Substitutions in a nanobody designed against Hfq

The target was the bacterial RNA-binding protein Hfq: MSGEKTQNVQDVFLNHVRKNKVPVTVFLVNGVKLQGVITWFDNFCVLLRRDGQSQLVYKHAISTVMPAAPIQLFEPAKEDASEQS

The starting nanobody, numbered sequentially along its chain, was: AVQLQASGGGFVQPGGSLRLSCAASGFTSSIYTIGWFRQAPGKEREFVSAIIWGSGSTYYADSVKGRFTISRDNSKNTVYLQMNSLRAEDTATYYCARLMGFLINPHFSVELFGVWGQGTQVTVSS

The predicted pose of the binder on its target:
């Protein structure tokens, strides 16, 4: 089995919000919303921190991770005016 | 500013086909998920279909499975919804929208989508 993909977009996203301590809202598949900063993750779970408390959230229970502010995951290659007038 | 433009609506008889287009502008193309929703008069917007950026995985509401096909042209940053075997109950304004977060598992509620295009009307009537 070969890993043709050398980049995992989910890992890129999760690393970005973790490294930059981006506040997120974690929407669970059951409709529950959790807020905090992701401090750790692996292939199966995410560690979410809020008010000095950490909780383990399994990825299979997560629908969407929504950052509090827009983020850029990849360095743009000199396309600084992609927004069109 | 990211903008979405839905087009391709029209009038069609039952059993007919239409292809909707959702063009994205003002956006880097590499990390977003696009969904289609529809709203009939007097009803709330309901999920129709979505395509997940990265994996290319596609999802459909039960009411459209087997009749609608969602696809993406990466070179044009455009998402398409091919609608076949149209029925009167498919009559609605169709909207495309972008997921505002990063999808981990498919669950496509309206609240998760923050960038919405203008709608395109699809009318199916004999």
């Amino acid at each position: 089995m070969s890993g043709e993909k050398t980049q995992n977009v989910q890992d890129v996203f999760l690393n970005h919000v973790r490294k930059n301590k981006v506040p997120v809202t974690v929407f669970l598949v059951n409709g529950v919303k959790l807020q905090g900063v992701i401090t750790w993750f692996d292939n199966f779970c995410v560690l979410l921190r809020r008010d000095g408390q950490s909780q383990l959230v399994y990825k299979h229970a997560i629908s969407t991770v929504m950052p509090a502010a827009p983020i850029q995951l990849f360095e743009p290659a000199k396309e600084d005016a992609s927004e069109q007038s | 500013a990211v903008q979405l433009q839905a087009s391709g609506g029209g009038f069609v008889q039952p059993g007919g086909s239409l292809r909707l287009s959702c063009a994205a502008s003002g956006f880097t193309s590499s990390i977003y998920t696009i969904g289609w929703f529809r709203q009939a008069p007097g009803k709330e917007r309901e999920f129709v279909s979505a395509i997940i950026w990265g994996s290319g995985s596609t999802y459909y509401a039960d009411s459209v499975k087997g009749r609608f096909t969602i696809s993406r042209d990466n070179s044009k940053n455009t998402v398409y919804l091919q609608m076949n075997s149209l029925r009167a109950e498919d009559t609605a304004t169709y909207y495309c929208a972008r997921l505002m977060g990063f999808l981990i598992n498919p669950h496509f509620s309206v609240e998760l989508f923050g960038v919405w295009g203008q709608g395109t009307q699809v009318t199916v009537s004999s």

All structures and effects on binding described here were computed rather than measured, and they may be mistaken.

1. The first candidate combined G101M and F102W in the binder's third complementarity-determining loop, CDR3, and was predicted to bind far worse than the start. G101 had lain lightly against target residues T64 to P67, while F102 had rested on the target's helical V9, Q10 and F13 and made a backbone hydrogen bond with its V65. The variant could not be placed reliably on Hfq. Two larger side chains may have crowded a close fit, though neither was tested alone.

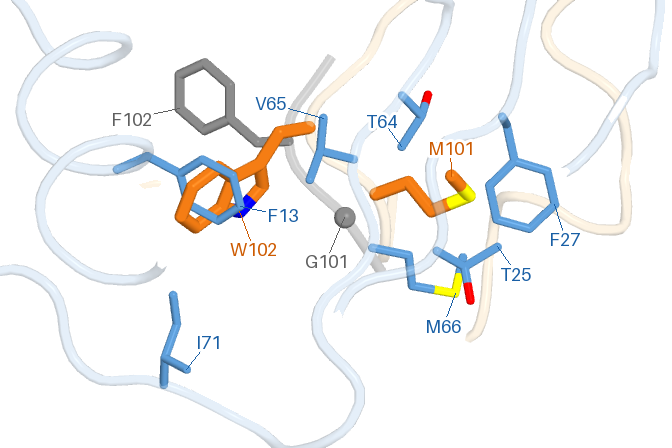
G101M and F102W laid onto the earlier pose near target F13, T64, V65 and M66, with old side chains gray, new ones orange and target residues blue. The close-ups each come from a single predicted structure, whose polar contacts are dashed; the text counts only contacts that most of the models share.

2. H107V, in CDR3, was predicted to be tolerated, with essentially no change in affinity. Histidine had leaned on target S63 and hydrogen-bonded to it through its own backbone. Valine kept the contact, lacked the bond and also reached target V29. A small nonpolar gain may have offset a polar loss, and the starting design was kept.

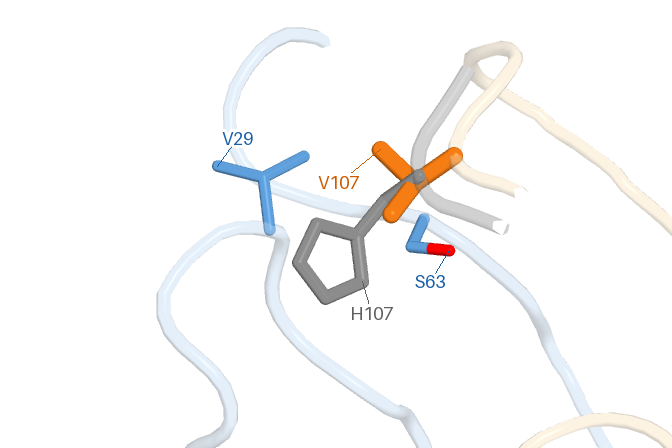
H107V beside target V29 and S63.

3. With I31T in CDR1 and M100L and N105G in CDR3, predicted affinity fell sharply. I31 had had no stable partner, and M100 had lain against target M66. N105 had hydrogen-bonded to the backbone of target K59 and I62, while its own backbone paired with I62 and S63. No dependable complex emerged. Glycine removes the side-chain amide and loosens a loop, making N105G a plausible cause, although the other substitutions could have contributed.

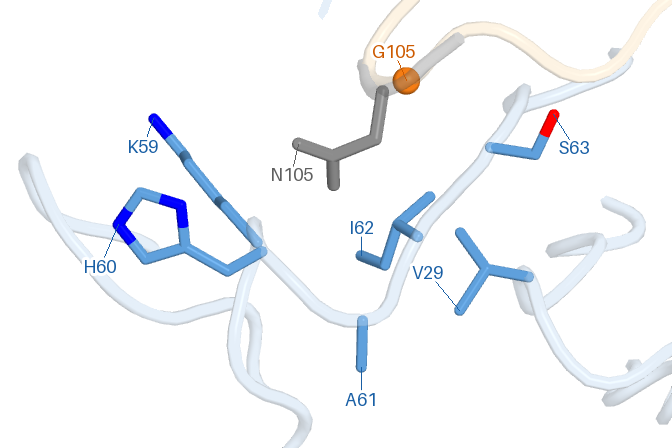
N105G with target V29 and the stretch from K59 to S63.

4. The CDR3 pair N105E and H107K was predicted to be severely damaging. The original residues had together held the target segment from K59 to S63, and the position of their replacements was uncertain. Asparagine's side chain can donate hydrogen bonds to backbone carbonyls, whereas charged glutamate cannot. That mismatch, or the cost of partly burying new charges, might explain the result.

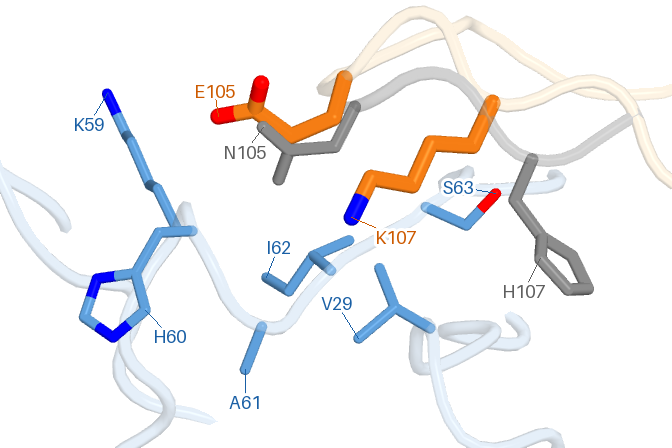
N105E and H107K near target V29, K59, H60, I62 and S63.

5. A candidate carrying I52T in CDR2 and S109V in CDR3 was predicted to bind far better. Position 52 made no lasting target contact in either form. S109 had made none either, but valine settled against F27, on a target strand. Binder H107 and E111 also gained contact with F27, and L112 with target M66, while binder W53 left target V9. Covering the aromatic ring was the most visible explanation, although an indirect effect of I52T could not be excluded. Both substitutions were carried forward.

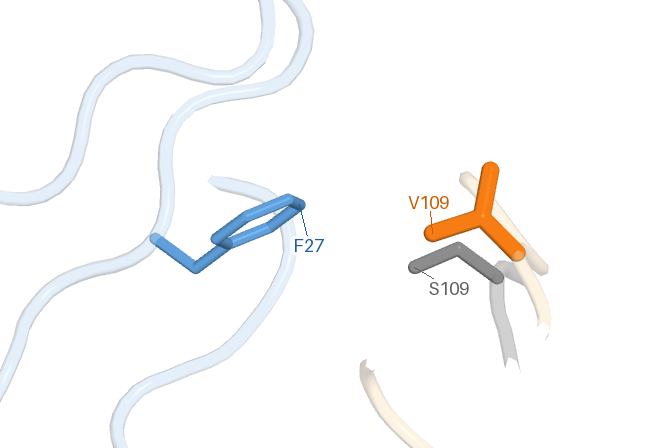
S109V and target F27.

6. F102Y and N105E, both in CDR3, gave a much lower predicted affinity than the best design so far, and no trustworthy binding arrangement. Tyrosine added a hydroxyl to the ring that had sat against target V9, Q10 and F13. Glutamate again removed the amide that had bonded to the backbone of target K59 and I62. Its presence in a second large predicted loss cast suspicion on N105E and left the effect of tyrosine unresolved.

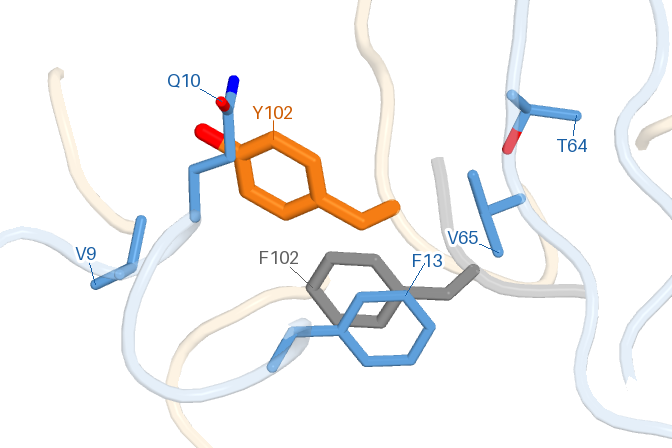
F102Y among target V9, Q10, F13, T64 and V65.

7. I31M in CDR1 together with M100V in CDR3 was expected to hurt binding. In the best design so far, I31 touched target L73; methionine met target F13 and I71 instead. Position 100 only grazed target M66 before and after. Farther along the loop, binder H107 and V109 lost target F27, and L112 lost target T64. The new CDR1 contacts apparently did not make up for a looser fit on the strands.

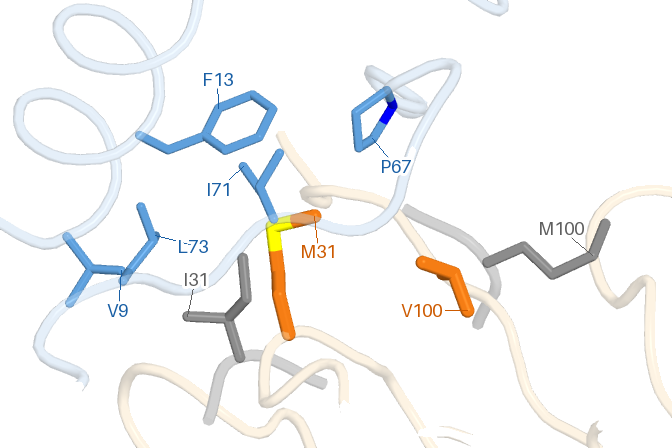
I31M and M100V with target V9, F13, P67, I71 and L73.

8. Pairing I31V in CDR1 with E111F in CDR3 made predicted affinity fall steeply. I31 had contacted target L73, and E111 had lain against target F27. Phenylalanine might seem a natural partner for another ring, but this variant had no convincing placement on Hfq. Added bulk or lost charge at 111 could have mattered, as could the shorter side chain at 31.

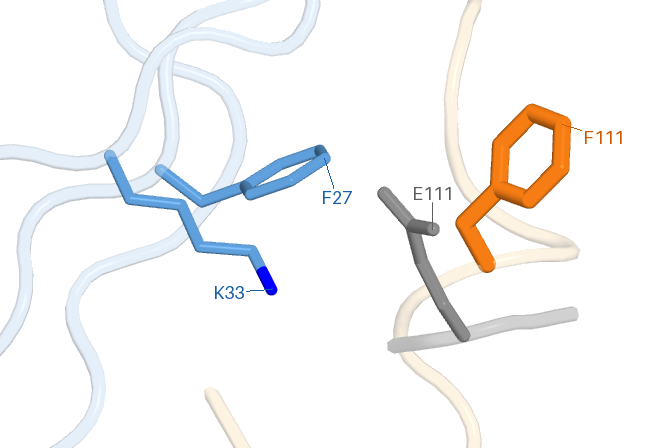
E111F superimposed on the earlier pose beside target F27 and K33.

9. The CDR3 substitutions H107V, E111D and L112A were together predicted to be advantageous. H107 had touched target F27, V29 and S63 and bonded to the backbone of V29; valine kept the V29 contact and made a hydrogen bond from its backbone to S63. D111 stayed on target F27, and A112 retained target F27 and T64 while giving up M66. Binder V109 also lost F27. These contacts did not readily explain the gain, though smaller side chains may have let the loop sit more comfortably. All three substitutions entered the best design so far.

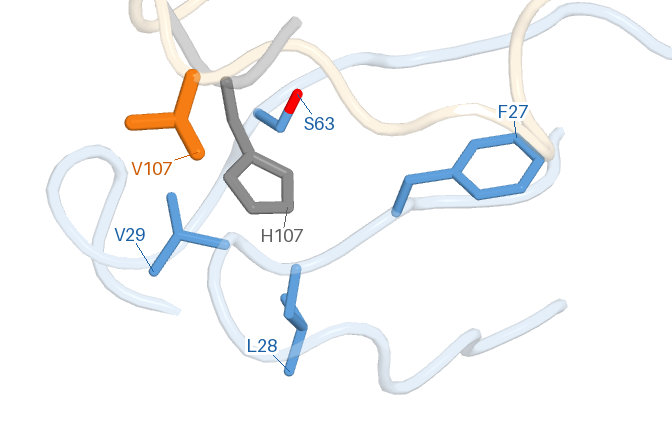
H107V alongside target F27, L28, V29 and S63.

10. With M100F and L103V in CDR3, the candidate was predicted to bind much worse. Phenylalanine rested on target M66 as methionine had, and position 103 still only brushed target S63 and T64. Binder N105 gained a hydrogen bond to the backbone of target H60, while D111 lost target F27. Such modest changes hardly accounted for so large an effect. A rigid ring, or valine's branch close to the backbone, may have strained the loop.

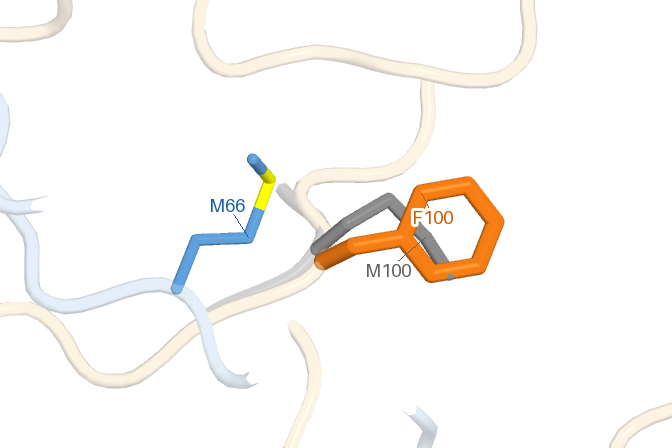
M100F next to target M66.

11. F102R and I104T, in CDR3, were expected to hurt binding greatly. F102 had covered target V9, Q10 and F13, while I104 had nestled among target Q10, K59, I62 and V65. Their backbones had also bonded to target V65 and S63, respectively. The variant's position could not be established. A charged residue and a smaller polar one probably suited this partly hydrophobic surface poorly.

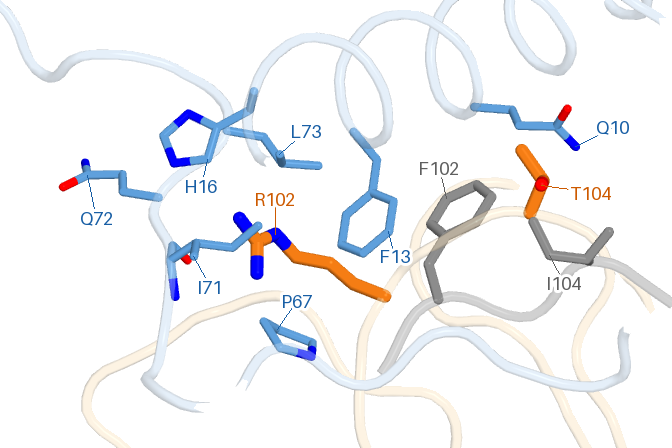
F102R and I104T laid onto the earlier pose, with target Q10, F13, H16, P67 and I71.

12. Predicted affinity rose with the single CDR2 substitution W53A. Tryptophan had touched target V9 in the starting design but had lost that contact in candidate 5, and alanine had no regular partner either. The gain belonged to this substitution alone, yet no direct contact explained it. Removing an unengaged bulky ring may have given the neighboring loops more room. W53A was carried forward.

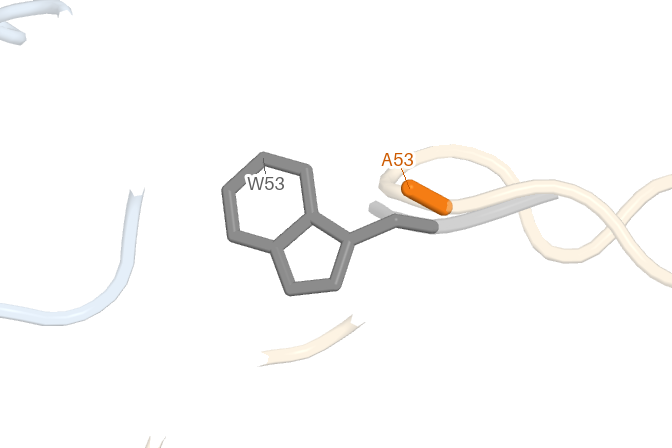
W53A, with no target residue near enough to be drawn.

13. L103Q and I104Y, in CDR3, lowered predicted affinity. Glutamine skimmed target S63 and T64 much as leucine had. Tyrosine kept all of isoleucine's partners and added a hydrogen bond to target Q10. The binder shifted, however, and its N105 picked up contacts with target V29, H60 and I62. Accommodating the larger ring may have displaced the loop, a reminder that additional contacts need not mean a better fit.

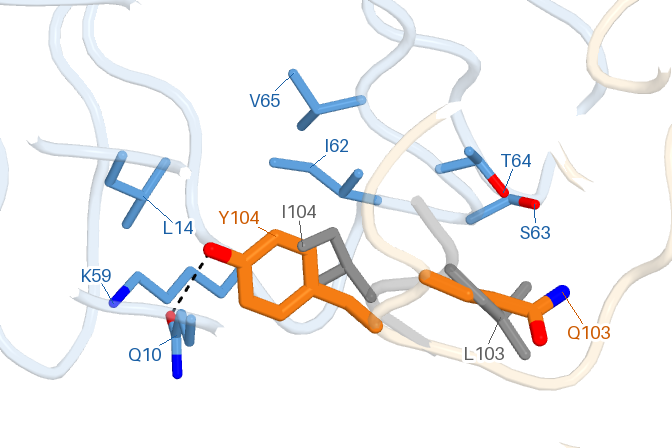
L103Q and I104Y with target Q10, K59, I62, S63, T64 and V65.

14. S29M in the binder's CDR1 and I104L in CDR3 left predicted affinity about the same. Neither serine nor methionine at 29 engaged Hfq consistently. Leucine at 104 preserved the contacts with target Q10, K59 and I62 and the backbone bond to S63, losing only V65. The site seemed to accept another aliphatic side chain of equal size. Neither substitution was retained.

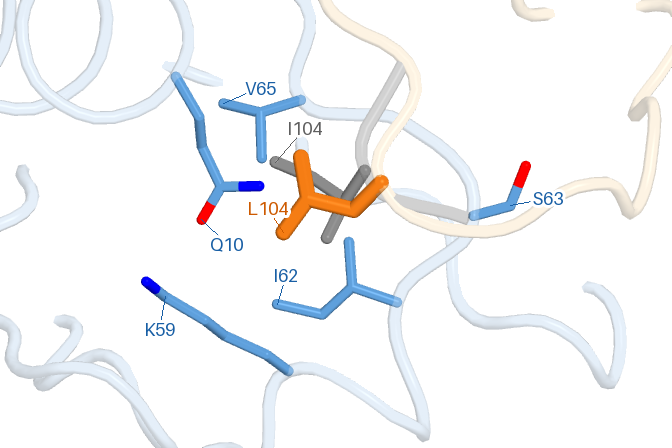
I104L among target Q10, K59, I62, S63 and V65.

15. On its own, S29V in the binder's CDR1 was predicted to bind about as well as the best design so far. Valine, like serine, found no persistent partner on the target. Added hydrophobicity presumably offered little where there was no surface to cover, and serine was kept.

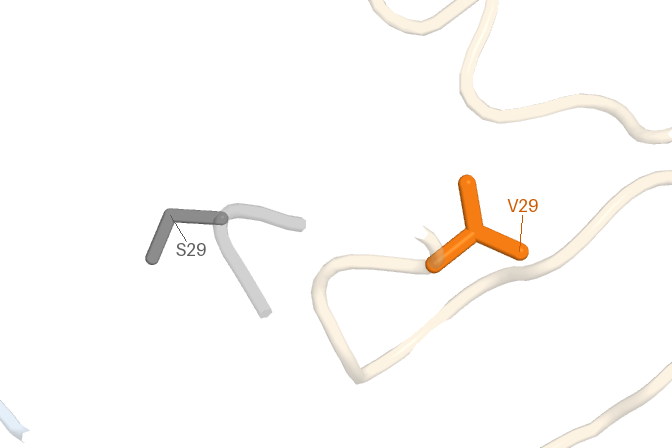
Binder S29V, with the old binder laid onto the new pose and no target residue close enough to show.

16. G101A and A112T, in CDR3, were predicted to be highly damaging. Where glycine had lightly touched target T64 to P67, alanine pressed on T64 and M66. Threonine at 112 kept target F27 but exchanged T64 for M66. Meanwhile binder M100 lost M66, and D111 lost the contact and salt bridge that it made with target K33 in the best design so far. Even small additions of bulk here may have wedged the loop away from other partners.

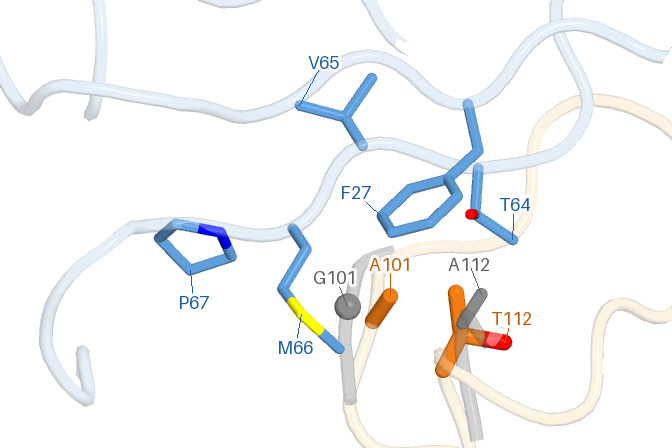
G101A and A112T near target F27, T64, V65, M66 and P67.

17. Combining S29N in CDR1 with F102N and I104S in CDR3 gave a far lower predicted affinity. Binder position 29 had been unengaged and had tolerated other residues, so the CDR3 changes were the likelier cause. They put small polar groups where hydrophobic side chains had covered target V9, F13, I62 and V65. As in candidate 11, no credible bound structure was obtained.

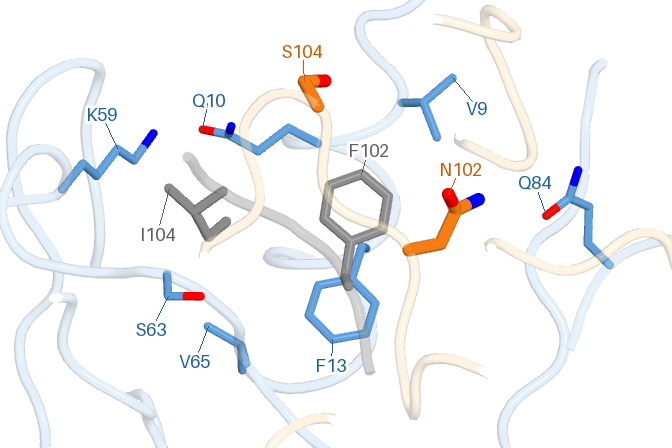
F102N and I104S superimposed on the earlier pose, with target V9, Q10, F13, K59, S63 and V65.

The best design overall was candidate 12, which carried I52T, W53A, H107V, S109V, E111D and A112 in place of L112. It was predicted to bind far better than the start, and its interface was modelled with confidence.

Its sequence was: AVQLQASGGGFVQPGGSLRLSCAASGFTSSIYTIGWFRQAPGKEREFVSAITAGSGSTYYADSVKGRFTISRDNSKNTVYLQMNSLRAEDTATYYCARLMGFLINPVFVVDAFGVWGQGTQVTVSS

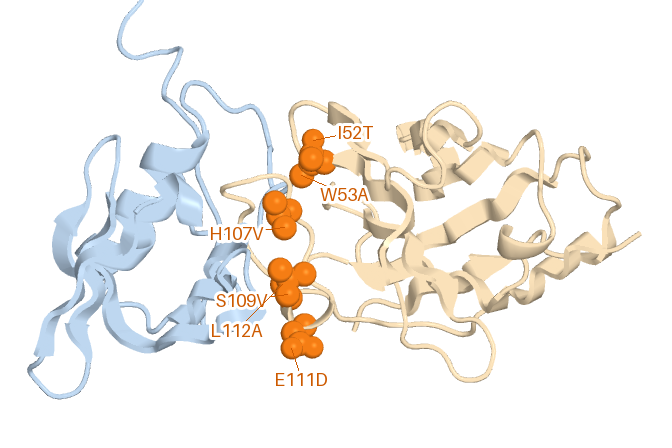
The whole final complex, with Hfq pale blue, the nanobody pale orange and side chains that differ from the start as orange spheres.

The predictions favored an interface carried by CDR3, whose backbone hydrogen-bonded to target I62, S63 and V65. Along that stretch they favored phenylalanine at binder position 102 against the target helix, an aliphatic isoleucine or leucine at 104, and asparagine at 105 to bond with the backbone of target K59 and I62. Nearby, binder L99 and M100 rested on target T64 and M66, and position 101 did best as glycine.

Around target F27 and V29, the preferred binder side chains were compact: valine at 107, alanine at 112, and aspartate at 111, which paired with target K33. Valine at 109 arrived with threonine at 52 in the largest predicted gain, although its contact with F27 did not persist. Alanine was preferred to tryptophan at 53.

The predictions argued against enlarging binder position 101, putting polar or charged residues at 102 and 104, and replacing M100 or N105. Candidates with a changed L103, an aromatic ring at 111 or threonine at 112 also fared poorly. All these warnings came from combined substitutions, so they were firmer for the combinations than for any single position.